Researcher: This site on the PDZ domain of human Rap guanine nucleotide exchange factor 2 mixes oily side chains with charges of both signs, so a minibinder has to suit both kinds of chemistry at once.

The target is: LMTLTKPSREAPLPFILLGGSEKGFGIFVDSVDSGSKATEAGLKRGDQILEVNGQNFENIQLSKAMEILRNNTHLSITVKTNLFVF

The starting binder, our first template, is: SNPDAVEIRVLKYESKRGPAYLVMVRVKETGEEFYLRVPARERALLRRFIRDARRHPERAEEIVERYAEELAAR

Backbone model:
Amino acid sequence: LMTLTKPSREAPLPFILLGGSEKGFGIFVDSVDSGSKATEAGLKRGDQILEVNGQNFENIQLSKAMEILRNNTHLSITVKTNLFVF
Amino acid sequence: SNPDAVEIRVLKYESKRGPAYLVMVRVKETGEEFYLRVPARERALLRRFIRDARRHPERAEEIVERYAEELAAR
Repeated sequence: LMTLTKPSREAPLPFILLGGSEKGFGIFVDSVDSGSKATEAGLKRGDQILEVNGQNFENIQLSKAMEILRNNTHLSITVKTNLFVF
Repeated sequence: SNPDAVEIRVLKYESKRGPAYLVMVRVKETGEEFYLRVPARERALLRRFIRDARRHPERAEEIVERYAEELAAR
């Protein structure tokens, strides 16, 4: 569990996501901006996002996931860290 | 064939059926994205898939479907 605060809703997300229920996958982190608050909070490439602000991300379309992440400035994010970060 | 016509992203993750790869192929010209789950034990198949997708970017959807069928048969 981690908290990420954006300065505004218009601020870009400091990470790129892959997946989505329409593709048969959960939501996975593809990259995290170096030096960002997301990196400081421990978000890493390969993490699966399980929940954001009480909403389940294990079976959600990518576009809806992005909408939730962009429309909120205070993000409470639960991730599952994959052990294959080598 | 132009291997740079596709972008391929690979993530290894723990699935309910054991470790696996999430493989995403994006056709740069159209922006279409195709996904394939490959069990981690199938590294040789993963390498073949990547090679085929880069050699035949115009057939990316067909190639993804063919590999998905092969994996389902295993």

How do they meet?

Modeller: Every structure and binding effect here is computed, not measured. The binder lays three strands against the site. Its Leu11, Tyr13, Leu22, Met24 and Tyr35 cover a hydrophobic patch formed by target Leu18, Phe25 and Phe28. Binder Arg9 makes a salt bridge with target Asp30, close to target Arg45, and binder Lys12 rests on target Phe84.

Researcher: What does Y35F do, in the third strand?

Modeller: Predicted binding is about the same, so the template stays. The tyrosine hydrogen-bonds to the backbone of target Gly19 and lies against Gly19, Lys23 and Phe25. Without the hydroxyl, the binder adopts another pose, with the ring on target Phe28.

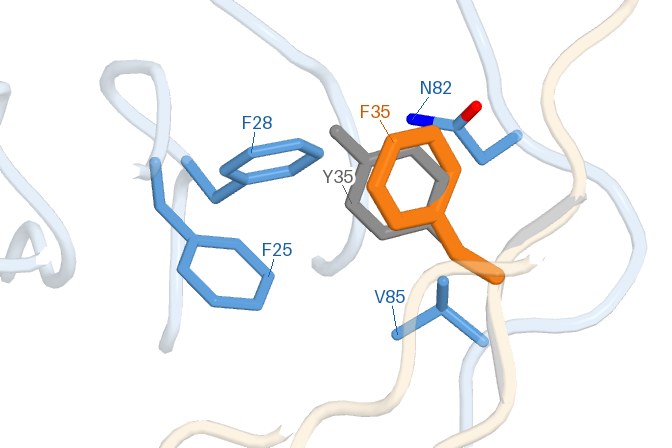
Y35F near target Phe25, Phe28, Asn82 and Val85, with the old binder laid onto the new pose, the old side chain gray, the new orange and the target blue. In every panel, a dashed line is a polar contact in that particular model; a bond that most other predictions lack is treated as absent in the text.

Researcher: And L36A, next door?

Modeller: That mutant is a better predicted binder and becomes the template. Leucine and alanine both only graze target Phe25, while binder Leu11 gains contact with target Gly46. The benefit is probably indirect.

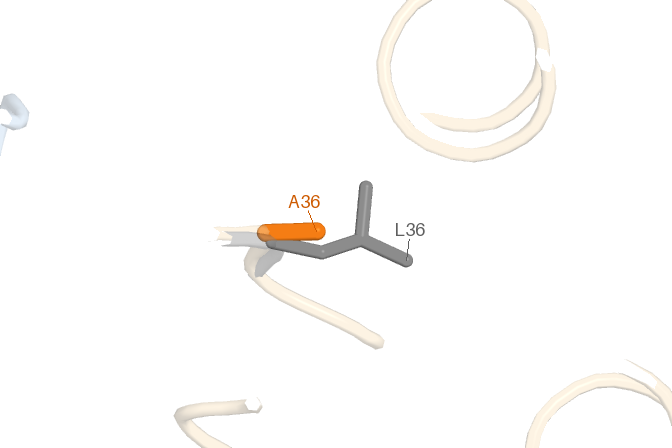
L36A, with no target residue close enough to draw.

Researcher: What about A36M at the same position?

Modeller: It gives a poorer predicted binder. Methionine also hardly reaches target Phe25. Contacts appear with target Phe86 and Leu18, but binder Lys12 loses a backbone hydrogen bond to target Asn82, and binder Pro19 and Leu22 leave target Phe84 and Phe28, respectively. Bulk here may alter how the sheet sits.

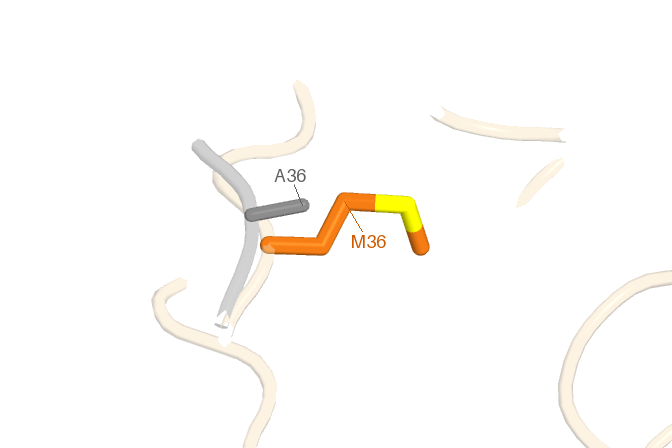
A36M, with no target residue in drawing range.

Researcher: How does Y13F fare, in the first strand?

Modeller: The mutant is a poorer predicted binder. Either ring lies on target Phe25 and Phe28, so local contacts don't explain why the hydroxyl matters. Binder Arg9 and Lys12 gain packing, but the hydrogen bond to target Asn82 goes, and binder Leu11 and Pro19 part from target Gly46 and Phe84.

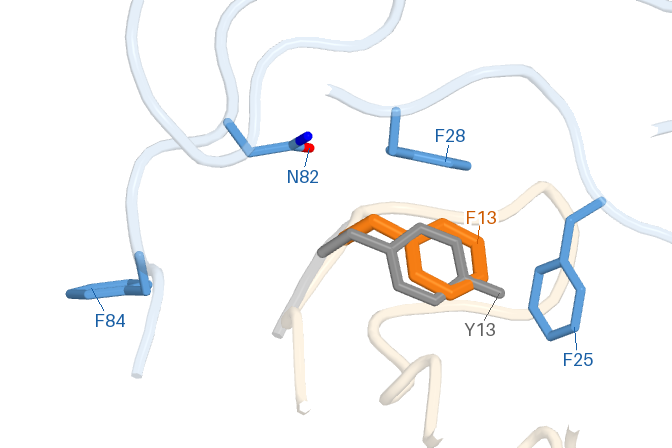
Y13F among target Phe25, Phe28, Asn82 and Phe84.

Researcher: What comes of P19I, in the second strand?

Modeller: Predicted binding is essentially unchanged, and proline stays. Both nonpolar side chains rest on target Phe84. Added contacts elsewhere, with target Asp30 and Phe86, bring no clear advantage.

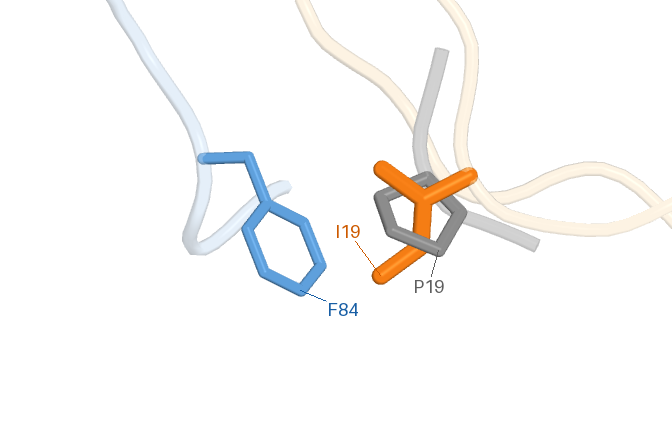
P19I beside target Phe84.

Researcher: And E14P, in the first strand?

Modeller: This makes a better predicted binder, which takes over as template. Glutamate only brushes target Lys80 and Phe84, whereas proline sits against Phe84. Binder Leu22, Met24 and Tyr35 also gain contact with target Leu18. Proline's nonpolar ring plausibly suits the aromatic neighbour, and its restricted backbone may steady the strand.

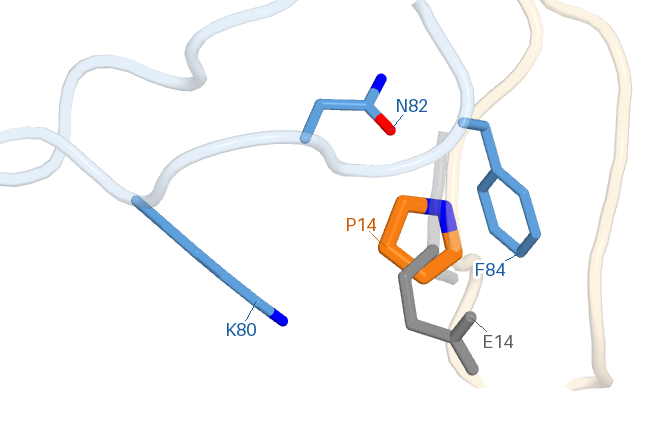
E14P with target Lys80, Asn82 and Phe84.

Researcher: What happens with Y13H?

Modeller: A far poorer predicted binder results. The pose changes, and histidine meets target Leu18 instead of Phe25 and Phe28. A smaller, more polar ring probably covers that aromatic pair less well.

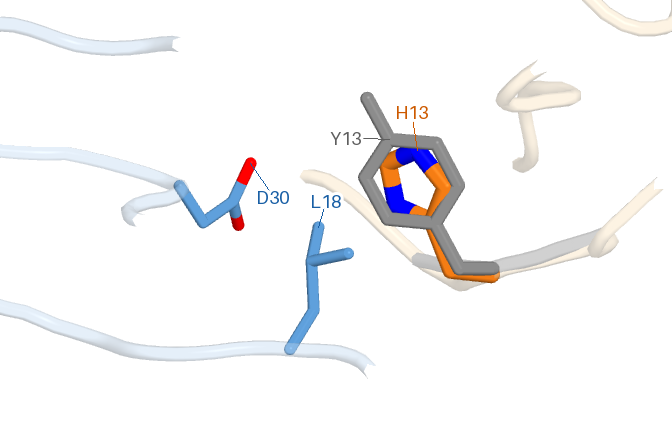
Y13H near target Leu18 and Asp30, with the old binder superimposed on the new pose.

Researcher: And a larger ring, with Y13W?

Modeller: It too is a far poorer predicted binder. In a changed pose, tryptophan touches target Leu18, Asp30, Arg45 and Val85 and hydrogen-bonds to Asp30, but leaves the aromatic pair. Given phenylalanine and histidine as well, the position seems to favor tyrosine's particular size and hydroxyl.

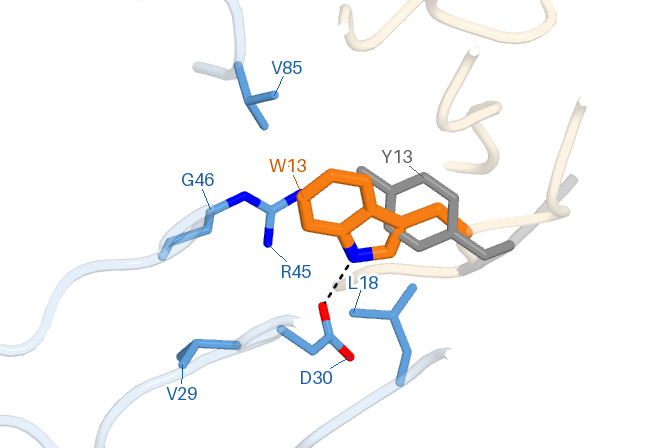
Y13W near target Leu18, Asp30, Arg45 and Val85, with the old binder laid onto the new pose.

Researcher: What about P14D and A36L together with F49L, in the first helix?

Modeller: The combination is a poorer predicted binder. Asp14 trades proline's contact with target Phe84 for backbone hydrogen bonds to target Lys80 and Asn82. Leu36 only grazes target Phe25, and binder position 49 has no lasting contact either way. Despite new packing on target Val85 and Phe86, binder Lys12, Pro19 and Leu22 lose contacts. No single mutation can be blamed.

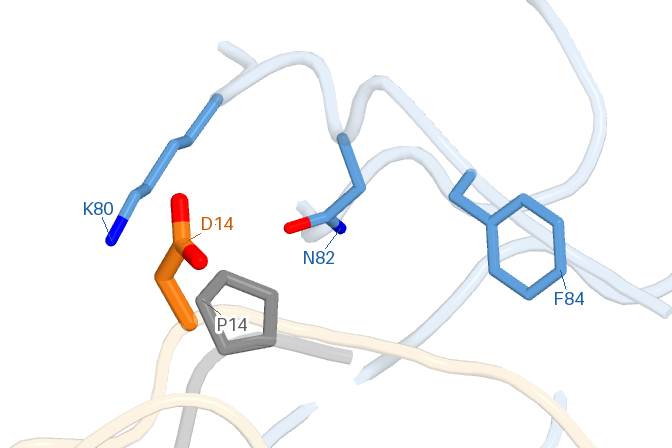
P14D with target Lys80, Asn82 and Phe84.

Researcher: How do R9N, P14M and R37I fare together, all in the sheet?

Modeller: They make a far poorer predicted binder, in another pose. Asn9 lies on target Phe25 instead of pairing with target Asp30, and Met14 gives up target Phe84. Binder position 37 moves from target Phe25 to Arg45 and Val85, pairing backbones with Phe84. The three effects can't be separated here.

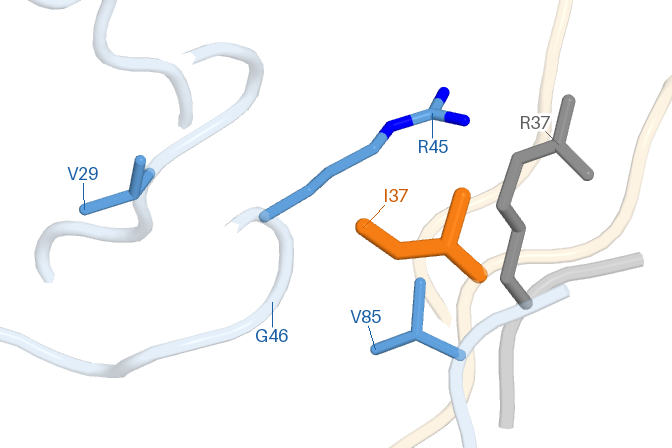
R37I near target Val29, Arg45, Gly46 and Val85, with the old binder overlaid on the new pose.

Researcher: And P3D in a loop, with P14E, and R48K in the first helix?

Modeller: This mutant is a poorer predicted binder. Binder positions 3 and 48 make no steady target contact before or after. Glu14 still lies on target Phe84, but binder Leu22 and Met24 lose target Leu18, while binder Leu11 shifts there from target Gly46. Touching Phe84 is apparently not enough, though the cause isn't isolated.

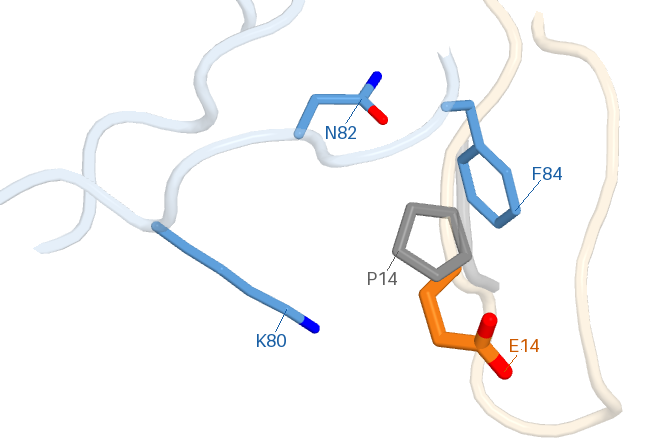
P14E with target Lys80, Asn82 and Phe84.

Researcher: What does P14D do alone?

Modeller: It yields a poorer predicted binder. Aspartate forms a salt bridge with target Lys80 in place of proline's packing on Phe84. Binder Val10 switches its backbone hydrogen bond from target Arg45 to Val85, and binder Lys12 loses target Asn82 and Phe84. The new charge pair seems not to repay the rearrangement along the strand.

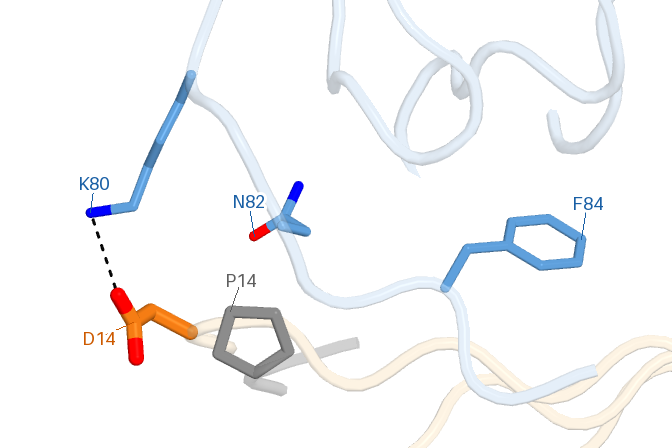
P14D beside target Lys80, Asn82 and Phe84.

Researcher: What about A36L with E62R and E65R, both in the second helix?

Modeller: The mutant is a slightly better predicted binder, and all three mutations enter the template. The restored Leu36 only skims target Phe25, and binder positions 62 and 65 have no steady target contact with either charge. The binder becomes more positive, but contacts don't explain the gain, and no one mutation earns the credit.

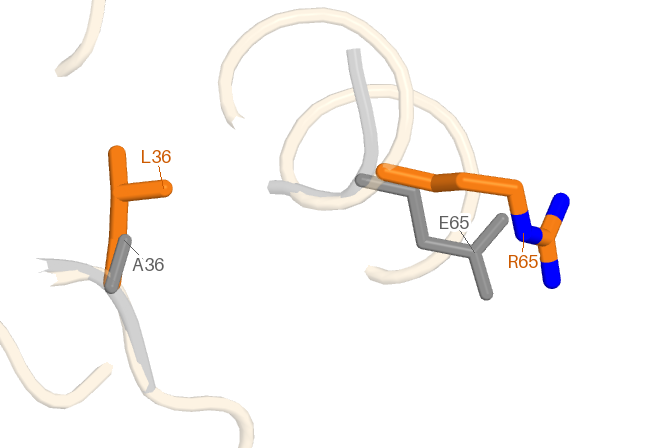
A36L and E65R, with no target residue near enough to show.

Researcher: How does R9V turn out?

Modeller: It is a far poorer predicted binder, with no reliable pose from which to read contacts. Valine is short and uncharged, so it cannot replace arginine's salt bridge with target Asp30, a likely cause.

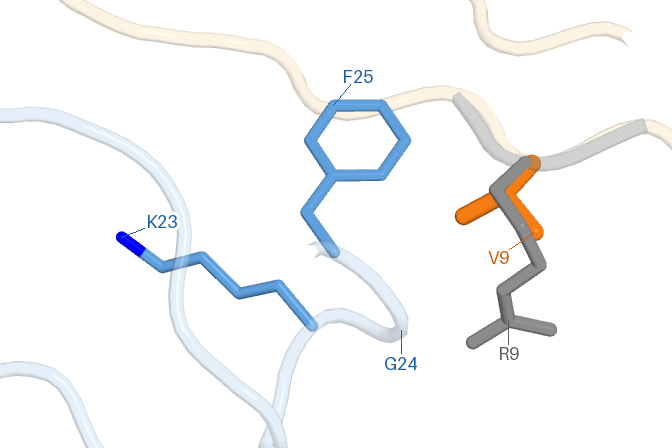
R9V near target Lys23, Gly24 and Phe25, with the old binder laid onto the new pose.

Researcher: And E33Q, in the third strand?

Modeller: Predicted binding holds about level, so the template keeps glutamate. Its backbone hydrogen bond to target Lys23 fades to a light touch with glutamine, suggesting that neither that bond nor the charge contributes much.

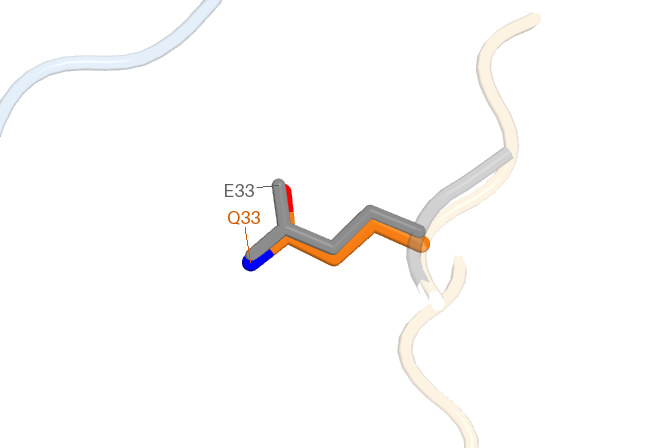
E33Q, with no target residue close enough to draw.

Researcher: What does P14E do by itself?

Modeller: The reversion makes a poorer predicted binder. Glutamate scarcely reaches target Lys80 and Phe84, and binder Leu22 loses target Leu18, although binder Arg9 and Leu11 gain packing. This supports a benefit from proline in this template too.

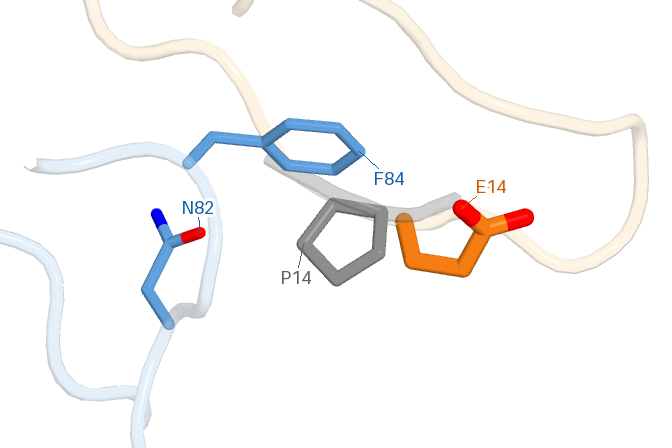
P14E with target Asn82 and Phe84.

Researcher: And R9D?

Modeller: That gives a far poorer predicted binder. The salt bridge disappears, and Asp9 lands on target Phe25 in a different pose. Aspartate would probably repel target Asp30 in the original arrangement, and like valine and asparagine it lacks arginine's reach and positive charge.

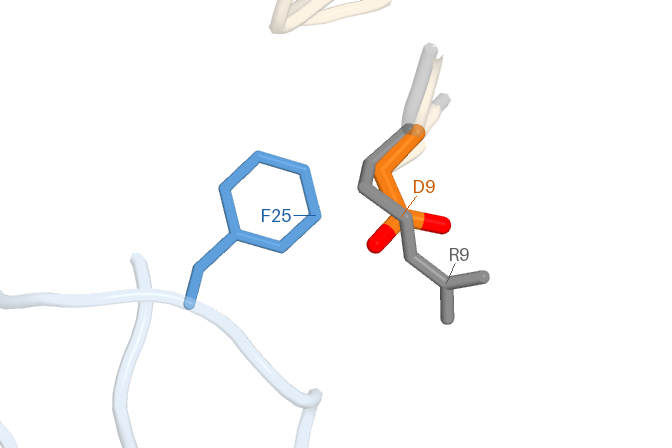
R9D near target Phe25, with the old binder superimposed on the new pose.

Researcher: Which design is best overall?

Modeller: The template carrying E14P, E62R and E65R, with its original Leu36 restored. It is a far better predicted binder than the start, and its interface is modelled with confidence.

Its sequence is: SNPDAVEIRVLKYPSKRGPAYLVMVRVKETGEEFYLRVPARERALLRRFIRDARRHPERAERIVRRYAEELAAR

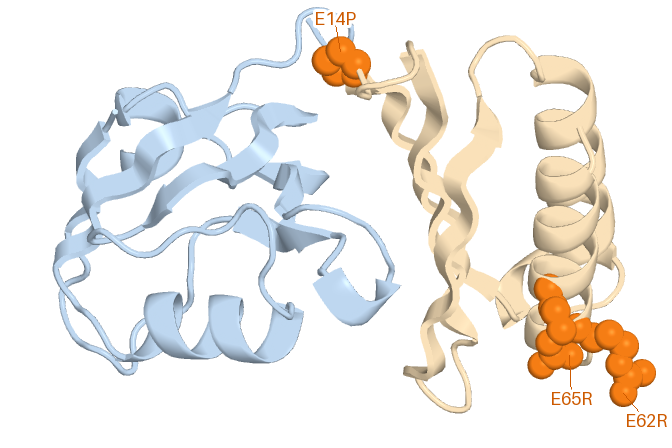
The final complex, with the target pale blue, the binder pale orange and side chains that differ from the start as orange spheres.

Researcher: What does this target want from a binder?

Modeller: The predictions favor a sheet that covers target Leu18, Phe25 and Phe28, with specific choices along the binder's first strand: Arg9 to pair with target Asp30, Tyr13 on the two phenylalanines, and Pro14 against target Phe84. Binder Leu11, Leu22 and Met24 supply hydrophobic packing, and binder Val10 and Lys12 make backbone hydrogen bonds to target Arg45 and Asn82, though no mutant tests those five positions.

The binder tolerates isoleucine at 19, glutamine at 33 and phenylalanine at 35, the last with a changed pose. At 36, single mutations favor alanine over leucine or methionine, although the best design carries leucine alongside two new helix arginines.

The predictions argue against removing Arg9, replacing Tyr13 even with another aromatic residue, or putting an acidic side chain at binder position 14. A new hydrogen bond or salt bridge is not expected to help here if the established packing gives way as it forms.